# Changing a minibinder against a BrnT family toxin

The target is a BrnT family toxin from Bacillota.

Target sequence: MVHYLRIKVINFIKAWHADRKHNVEKHEAEEVFWNYPVYKMSKVVADGKRRYLAYGETDEGRLLVVVYEVENVNEITIITAREMEPEEKRYYYKNRRDI

Starting binder, the first template: EVDDDDLPPEERLRRMAQRRLEGLVRRFKRKYGPVASEEEVRALAELLREFFERQIEAGEFPPVTPRDRVEEALRSADDPERRAQLERLRRILR

Structure prediction before any mutation:
């Protein structure tokens, strides 16, 4: 089966600018979805919506974890993003698609 | 309150495509610059540009890697010199 989603619409949570402590730009978070990320379901549920994780690389190769929610087929909302921790990098490299 | 989402759809796609092209080429040069010639860098940039132009025209923006672009080009390249260039790119990208 297909290992990546074909996402057409990406929204950002309104408070994105307030969470700048990780220094991730919107385009960097979007790029993760265009570089064959490793998807994982989070245990977190917020306001009735399940959270998901995308482990991936920006176009420049920055390693990020992007937290998002699914609105419908092909539409997501990005909640936050940060750099991967060492264990997450190991997980990502073990599971990523061969490039 | 004005951001990329407020741009006309085609302009947003073109800005995204240009940003991605530049980022992917910068990454390639940073990662493979010691072994990649300027000709090979230009060849990859051209493949990516051609791909993004097609995606803008089609209104779609699927995931992409440099390796996929080289492999696609090799499937249709008949010129021996062009094939050799593409095969060198493929080896660099392994």
């Amino acid at each position: 089966m297909v290992h990546y989603l074909r996402i057409k619409v990406i929204n950002f949570i309104k408070a994105w600018h307030a969470d700048r402590k990780h220094n991730v730009e919107k385009h960097e978070a979007e790029e993760v979805f265009w570089n064959y990320p490793v998807y994982k379901m989070s245990k977190v549920v917020a306001d009735g919506k399940r959270r998901y994780l995308a482990y991936g690389e920006t176009d420049e190769g920055r390693l990020l974890v992007v937290v998002y929610e699914v609105e419908n087929v092909n539409e997501i909302t990005i909640i936050t993003a940060r750099e991967m921790e060492p264990e997450e990098k190991r997980y990502y490299y073990k599971n990523r698609r061969d490039i | 309150e004005v951001d990329d989402d407020d741009l006309p759809p085609e302009e947003r796609l073109r800005r995204m495509a240009q940003r991605r092209l530049e980022g992917l080429v910068r990454r390639f040069k940073r990662k493979y610059g010691p072994v990649a010639s300027e000709e090979e860098v230009r060849a990859l940039a051209e493949l990516l540009r051609e791909f993004f132009e097609r995606q803008i025209e089609a209104g779609e923006f699927p995931p992409v890697t440099p390796r996929d672009r080289v492999e696609e080009a090799l499937r249709s390249a008949d010129d021996p010199e062009r094939r050799a260039q593409l095969e060198r790119l493929r080896r660099i990208l392994r």

All structures and binding effects described here are computed; none has been measured.

## 1. P63→E and V64→I

With P63→E and V64→I, neighbors in a binder loop, the mutant is predicted to bind far more weakly. In the template, P63 rests against target W34 and Y36, while V64 makes a backbone-to-backbone hydrogen bond with W34. The mutant cannot be placed reliably on the target. A charged glutamate may suit those aromatic rings poorly, but this pair alone cannot assign blame. The template stays.

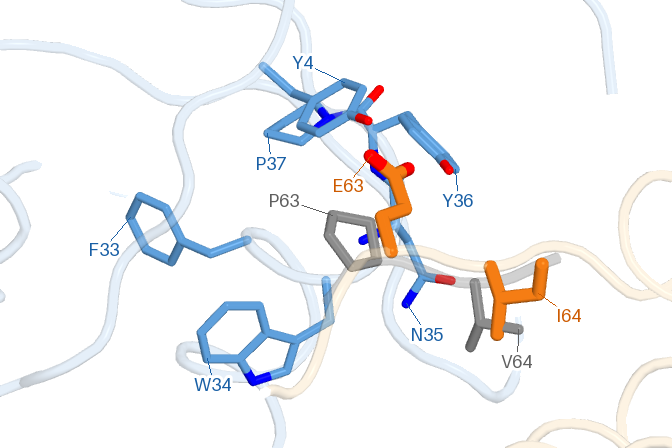
P63→E and V64→I laid onto the template's pose, with old side chains gray, new ones orange and target residues, including W34 and Y36, blue. Each close-up shows one of several predicted models, with close polar atoms joined by dashes; the text follows the consensus of the predictions, so the two can differ.

## 2. V64→I

V64→I by itself raises predicted affinity. The backbone hydrogen bond to target W34 persists, and the larger side chain finds no new partner. Elsewhere, binder D68 settles against target Y36 and binder T65 leaves target I99, which does not clearly explain the gain. The result does point to P63→E as the liability in mutant 1. The template now carries I64.

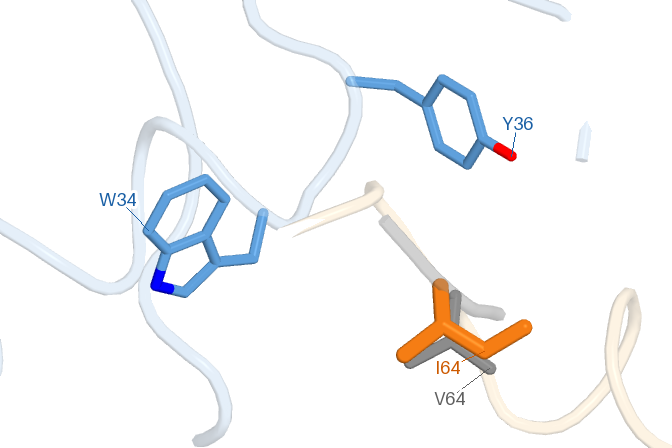
V64→I beside target W34 and Y36.

## 3. A58→P

A58→P, in the binder's second helix, is strongly disfavored by the calculation. The alanine has no lasting target contact, and the proline only grazes target K8. Yet the binder shifts: its R19 leaves target H27, and its R20 trades a salt bridge with target D59 for hydrogen bonds to N35 and the W34 backbone. Proline lacks the amide hydrogen that helices use, so a local distortion may spread to the interface. A58 is kept.

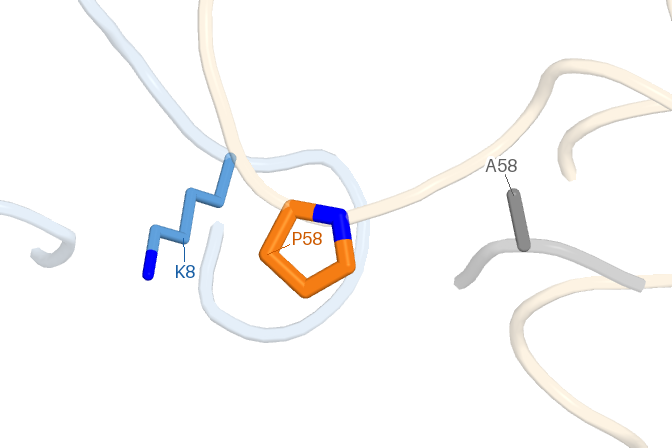
A58→P near target K8, with the old binder laid onto the new pose.

## 4. R20→Q

After R20→Q in the binder's first helix, predicted affinity falls sharply. The arginine lies against target W34 and D59 and forms a salt bridge with the latter; with glutamine, no dependable binding arrangement emerges. Glutamine can still form hydrogen bonds, but it is shorter and neutral, suggesting that this site needs arginine's reach, its charge or both. The template retains R20.

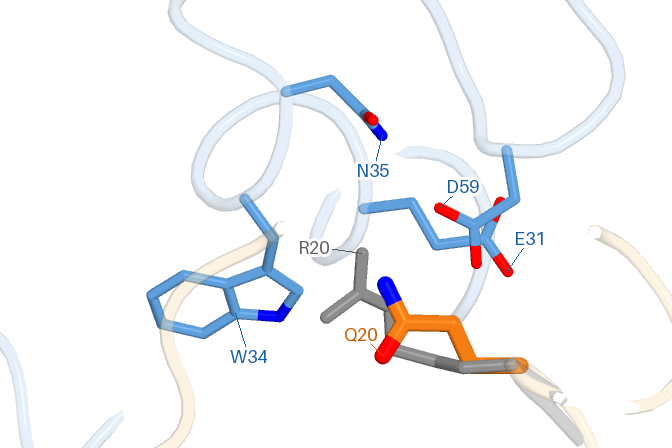
R20→Q laid onto the template's pose, near target E31, W34, N35 and D59.

## 5. R30→H and P63→Y

Combining R30→H in the first helix with P63→Y in the loop has a strongly negative predicted effect. In the template, R30 engages both the carboxylate and the backbone of target E60, and P63 sits against target W34 and Y36. The mutant's placement is uncertain. Short, mostly neutral histidine could forfeit the salt bridge, and tyrosine could crowd the loop. Neither change is kept.

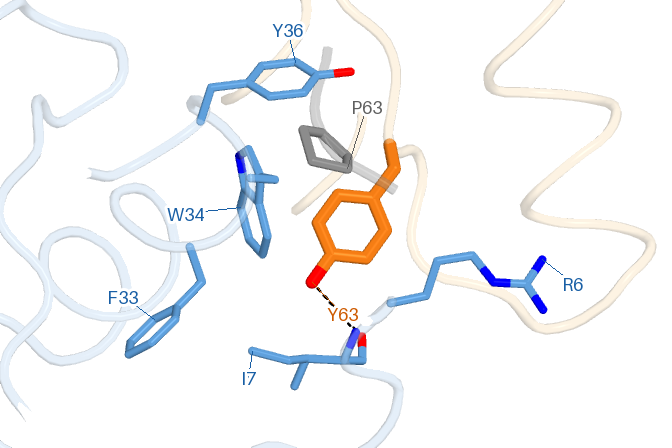
P63→Y among target R6, I7, F33, W34 and Y36.

## 6. D3→W and P63→F

The loop changes D3→W and P63→F give a mutant predicted to bind much more weakly. Binder D3 only brushes target K26, and the tryptophan finds no steady partner. Binder F63 keeps target Y36 and reaches Y4 and L5, but loses W34. The binder shifts, forming new salt bridges while breaking the one between its R20 and target D59. New contacts seem a poor trade when they displace existing ones. Both changes are dropped.

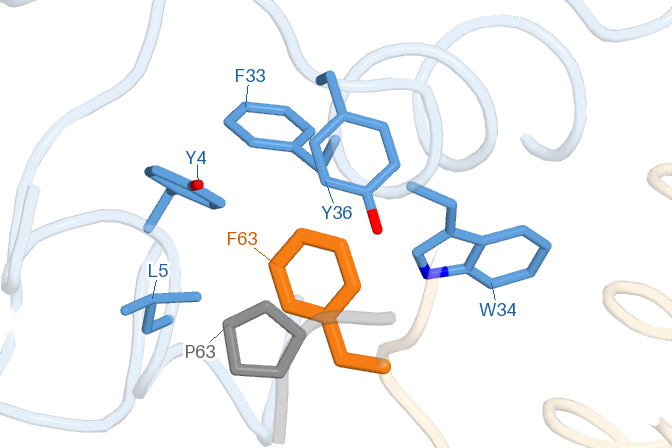
P63→F near target Y4, L5, W34 and Y36, with the old binder laid onto the new pose.

## 7. R20→Q and G59→D

The calculation heavily disfavors R20→Q paired with the loop change G59→D. Binder G59 merely skims target K8, whereas R20 holds target W34 and D59. An aspartate might in principle attract K8, but the mutant has no trustworthy fit. Since R20→Q does similar harm alone, it is enough to account for this result, and G59→D offers no rescue. The template is unchanged.

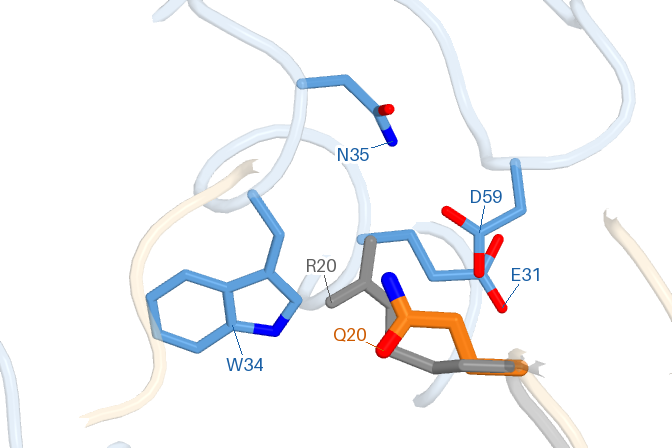
R20→Q from this mutant, overlaid on the template's pose beside target W34 and D59.

## 8. P63→T

P63→T makes predicted affinity fall steeply. The proline's fit against target W34 and Y36 gives way to a complex too uncertain to interpret. This single change shows that the position matters in itself. Proline both restricts the backbone and presents a ring that stacks well on aromatic side chains, and threonine probably replaces neither function. P63 remains.

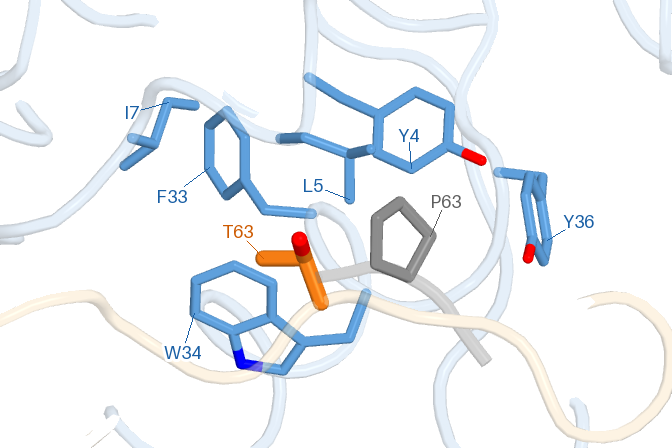
P63→T with target Y4, F33, W34 and Y36.

## 9. L24→S

For L24→S, in the first helix, the predicted effect is negative. The leucine leans on target D59, while the serine makes no stable contact. As the binder shifts, its R26 replaces R20 as the salt-bridge partner of D59, and its R19 loses target H27. Leucine's bulk may help seat the helix, even beside a charged residue. The template keeps L24.

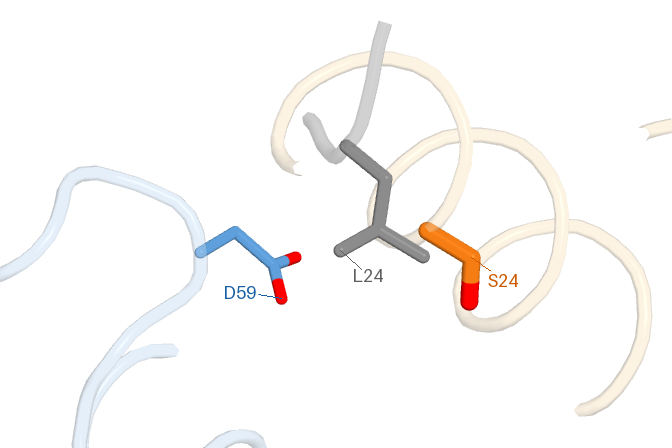
L24→S next to target D59.

## 10. V25→T and Y32→H

With V25→T and Y32→H, both in the first helix, the mutant is predicted to bind more tightly. Neither position touches the target steadily, before or after, and binder D68 stops resting against target Y36. The contacts do not explain the gain, and neither change can be credited separately. Both join I64 in the template.

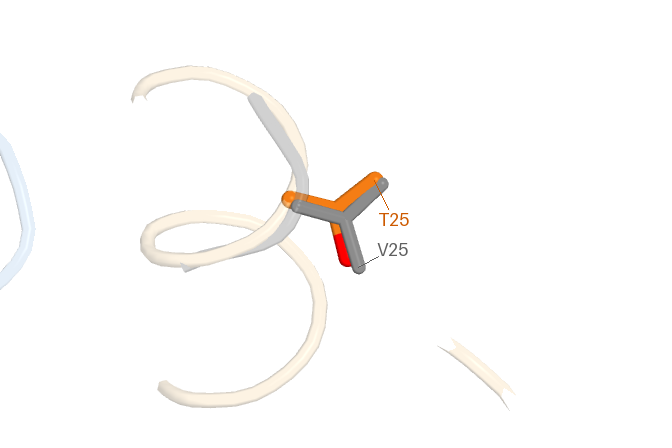
V25→T, with no target residue close enough to be drawn.

## 11. P63→L and R67→P

P63→L in the loop and R67→P in the third helix together lower predicted affinity greatly. In the template, P63 contacts target W34 and Y36, with a backbone hydrogen bond to the latter, while R67 lies against target I99 and bonds to its backbone. No reliable complex is found for the mutant. Removing one proline may loosen the loop, and adding another may strain the helix. Neither change carries forward.

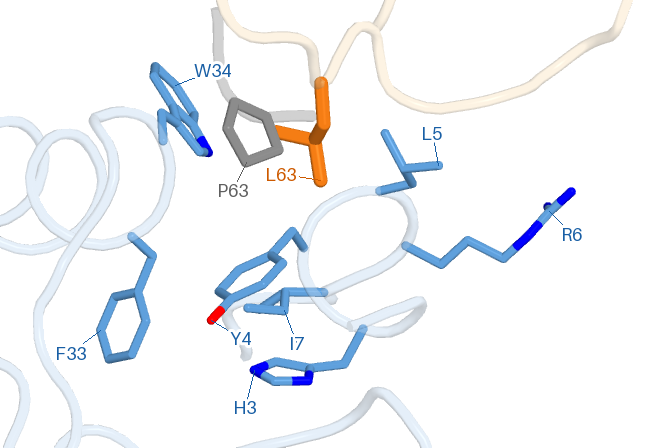
P63→L near target Y4, L5, F33 and W34.

## 12. R19→D

R19→D, in the first helix, is predicted to weaken binding severely. The arginine lies along target H27, but the aspartate mutant cannot be positioned with confidence. Target H27 is close to the acidic E30 and E31, so a short, negative side chain could lose the contact and add repulsion as well. R19 stays.

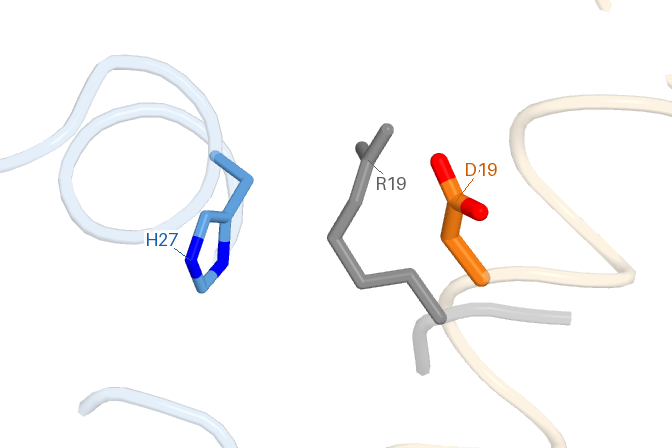
R19→D beside target H27.

## 13. R26→H and G59→N

R26→H in the first helix, together with G59→N in the loop, is disfavored by the calculation. Binder H26 still touches target E60, but a hydrogen bond replaces arginine's salt bridge. Binder position 59 has no steady contact in either form. The lost charge pairing is a plausible cause, though replacing a flexible glycine could also cost something. The template is retained.

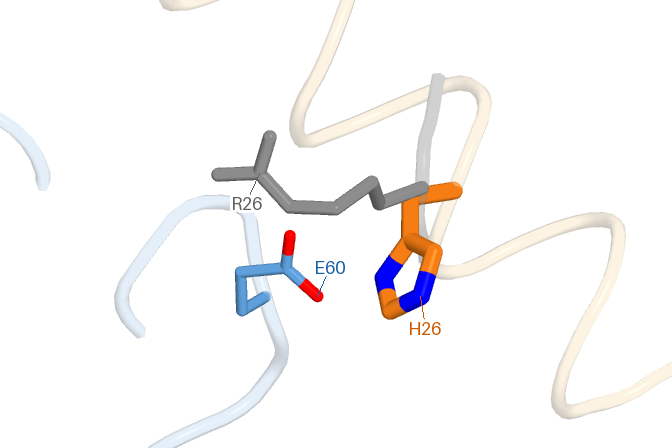
R26→H facing target E60.

## 14. R20→P and R30→G

Predicted affinity plunges when R20→P and R30→G are made together. The template's arginines form salt bridges with target D59 and E60, respectively, and the mutant has no convincing placement. Besides removing these charges, the changes put residues that tend to disrupt helices into the binder's first helix, so its shape may suffer too. Both are discarded.

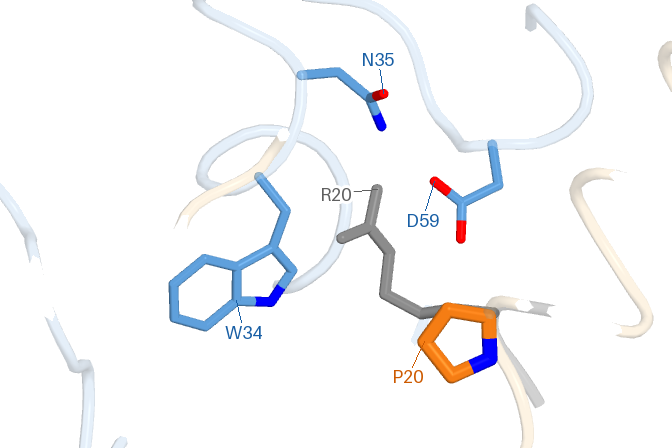
R20→P laid onto the template's pose, near target W34, N35 and D59.

## 15. D5→E

D5→E, in the loop at the binder's N-terminus, leaves predicted affinity about the same. The aspartate forms a salt bridge with target K26, whereas the longer glutamate makes only glancing contact with target F12. That bridge appears dispensable, perhaps because an ion pair on a mobile end contributes little. The template keeps D5.

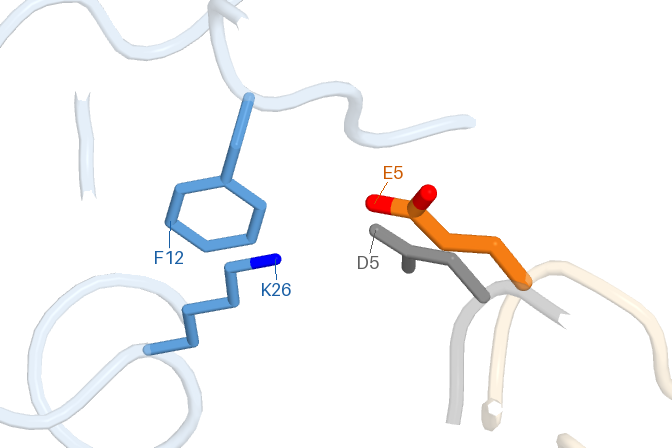
D5→E with target F12 and K26.

## 16. L24→Y and R27→I

The predicted effect of L24→Y with R27→I, both in the first helix, is strongly negative. In the template, L24 meets target D59, while R27 pairs with target E57 and lies across E60 and G61. Where the mutant would sit is unclear. Isoleucine cannot make the salt bridge, and tyrosine may be too bulky, but their effects cannot be separated. Neither is adopted.

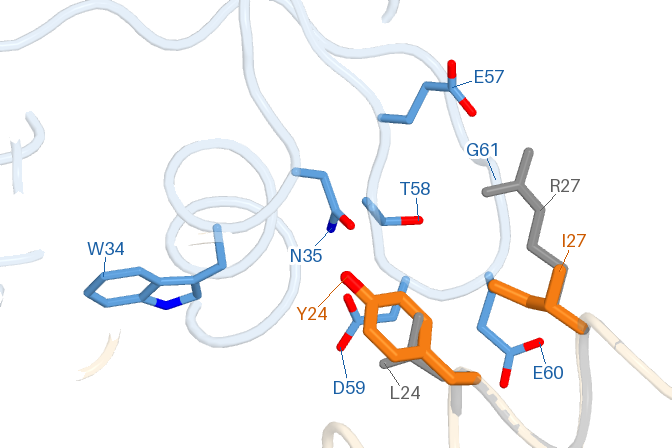
L24→Y and R27→I laid onto the template's pose, by target E57, D59, E60 and G61.

## 17. F61→M and P62→G

The adjacent loop changes F61→M and P62→G are favored by the calculation. Methionine rests on target W34 as phenylalanine does, and glycine, like proline, only brushes it. Binder R20 gains a hydrogen bond to the W34 backbone, while binder M16 loses contact with W34 and binder D68 loses its hydrogen bond to target Y36. A more pliable loop may settle better around the tryptophan, though neither change is tested alone. Both enter the template.

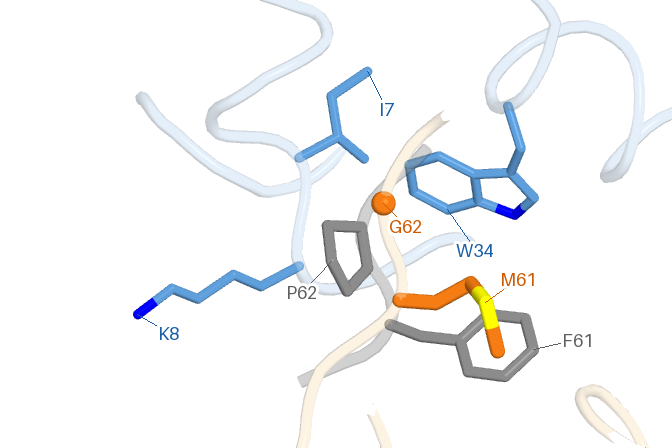
F61→M and P62→G near target I7, K8 and W34.

## 18. R67→Y

R67→Y, in the third helix, has an essentially neutral predicted effect. Tyrosine preserves the contact with target I99 but gives up arginine's hydrogen bond to that residue's backbone. Either the bond adds little or the ring's nonpolar contact makes up for it. R67 remains in the template.

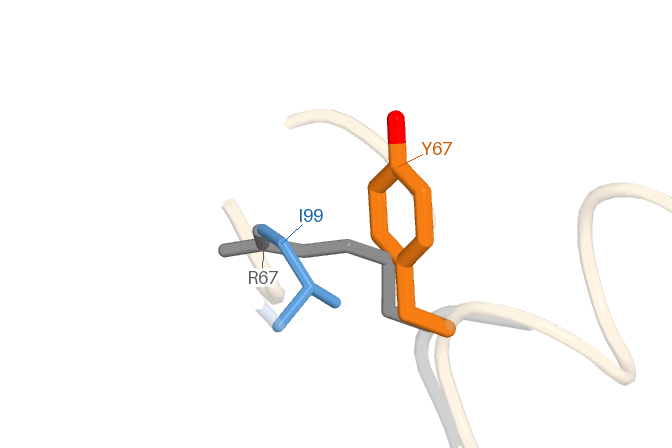
R67→Y beside target I99.

## 19. R19→Y and T65→Y

With R19→Y in the first helix and T65→Y in the loop, the mutant is predicted to bind far more weakly. Binder Y19 still meets target H27, and binder Y65 keeps target Y36 while adding I99. The losses lie elsewhere: binder R20 loses its hydrogen bond to the target's W34 backbone, R27 its contact with target G61, and R30 its salt bridge with target E60. One or both rings may disturb the helix's fit. The template stands.

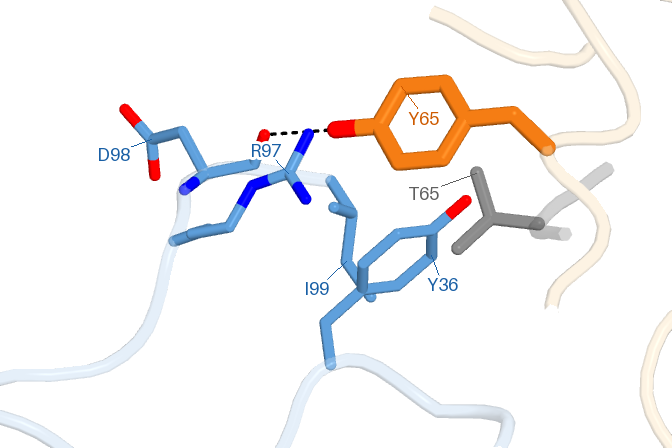
T65→Y among target Y36, R97, D98 and I99.

## The resulting design

The best design is mutant 17, which carries V25→T, Y32→H, F61→M, P62→G and V64→I. It is predicted to bind far more tightly than the starting binder, and its interface is modelled with confidence.

Final sequence: EVDDDDLPPEERLRRMAQRRLEGLTRRFKRKHGPVASEEEVRALAELLREFFERQIEAGEMGPITPRDRVEEALRSADDPERRAQLERLRRILR

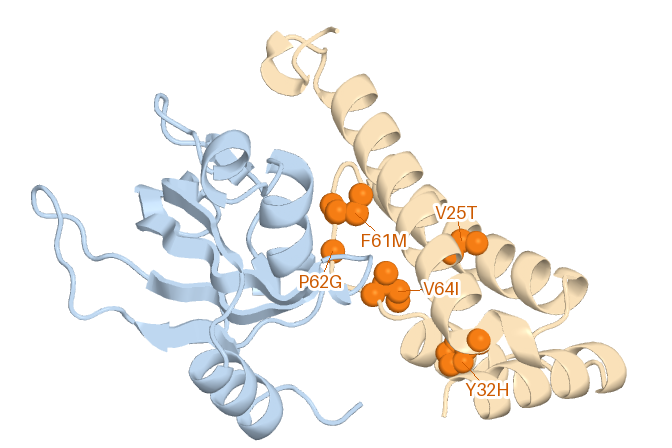
The final complex, with the target pale blue, the binder pale orange and side chains that differ from the start as orange spheres.

## What this target wants from a binder

The predictions favor a helix that presents long, positive side chains to the target's acidic patch: binder R20 to target D59, R26 and R30 to target E60, and R27 to target E57. The evidence is cleanest for R20, since the others change only in pairs. Beside them, the calculation prefers arginine at binder position 19, against target H27, and leucine at 24, against target D59.

The target's aromatic W34 and Y36 are best served in the models by a loop with proline at 63 and isoleucine at 64, whose backbone bonds to W34. Binder M61 and G62 are favored as a pair, as are T25 and H32 without any steady target contact. Binder positions 5 and 67 tolerate glutamate and tyrosine, respectively.

The predictions argue against replacing binder P63, removing or reversing the charges of those first-helix arginines, and putting proline into helices. They also discourage bulky changes that add local contacts while unsettling the salt bridges to target D59 and E60.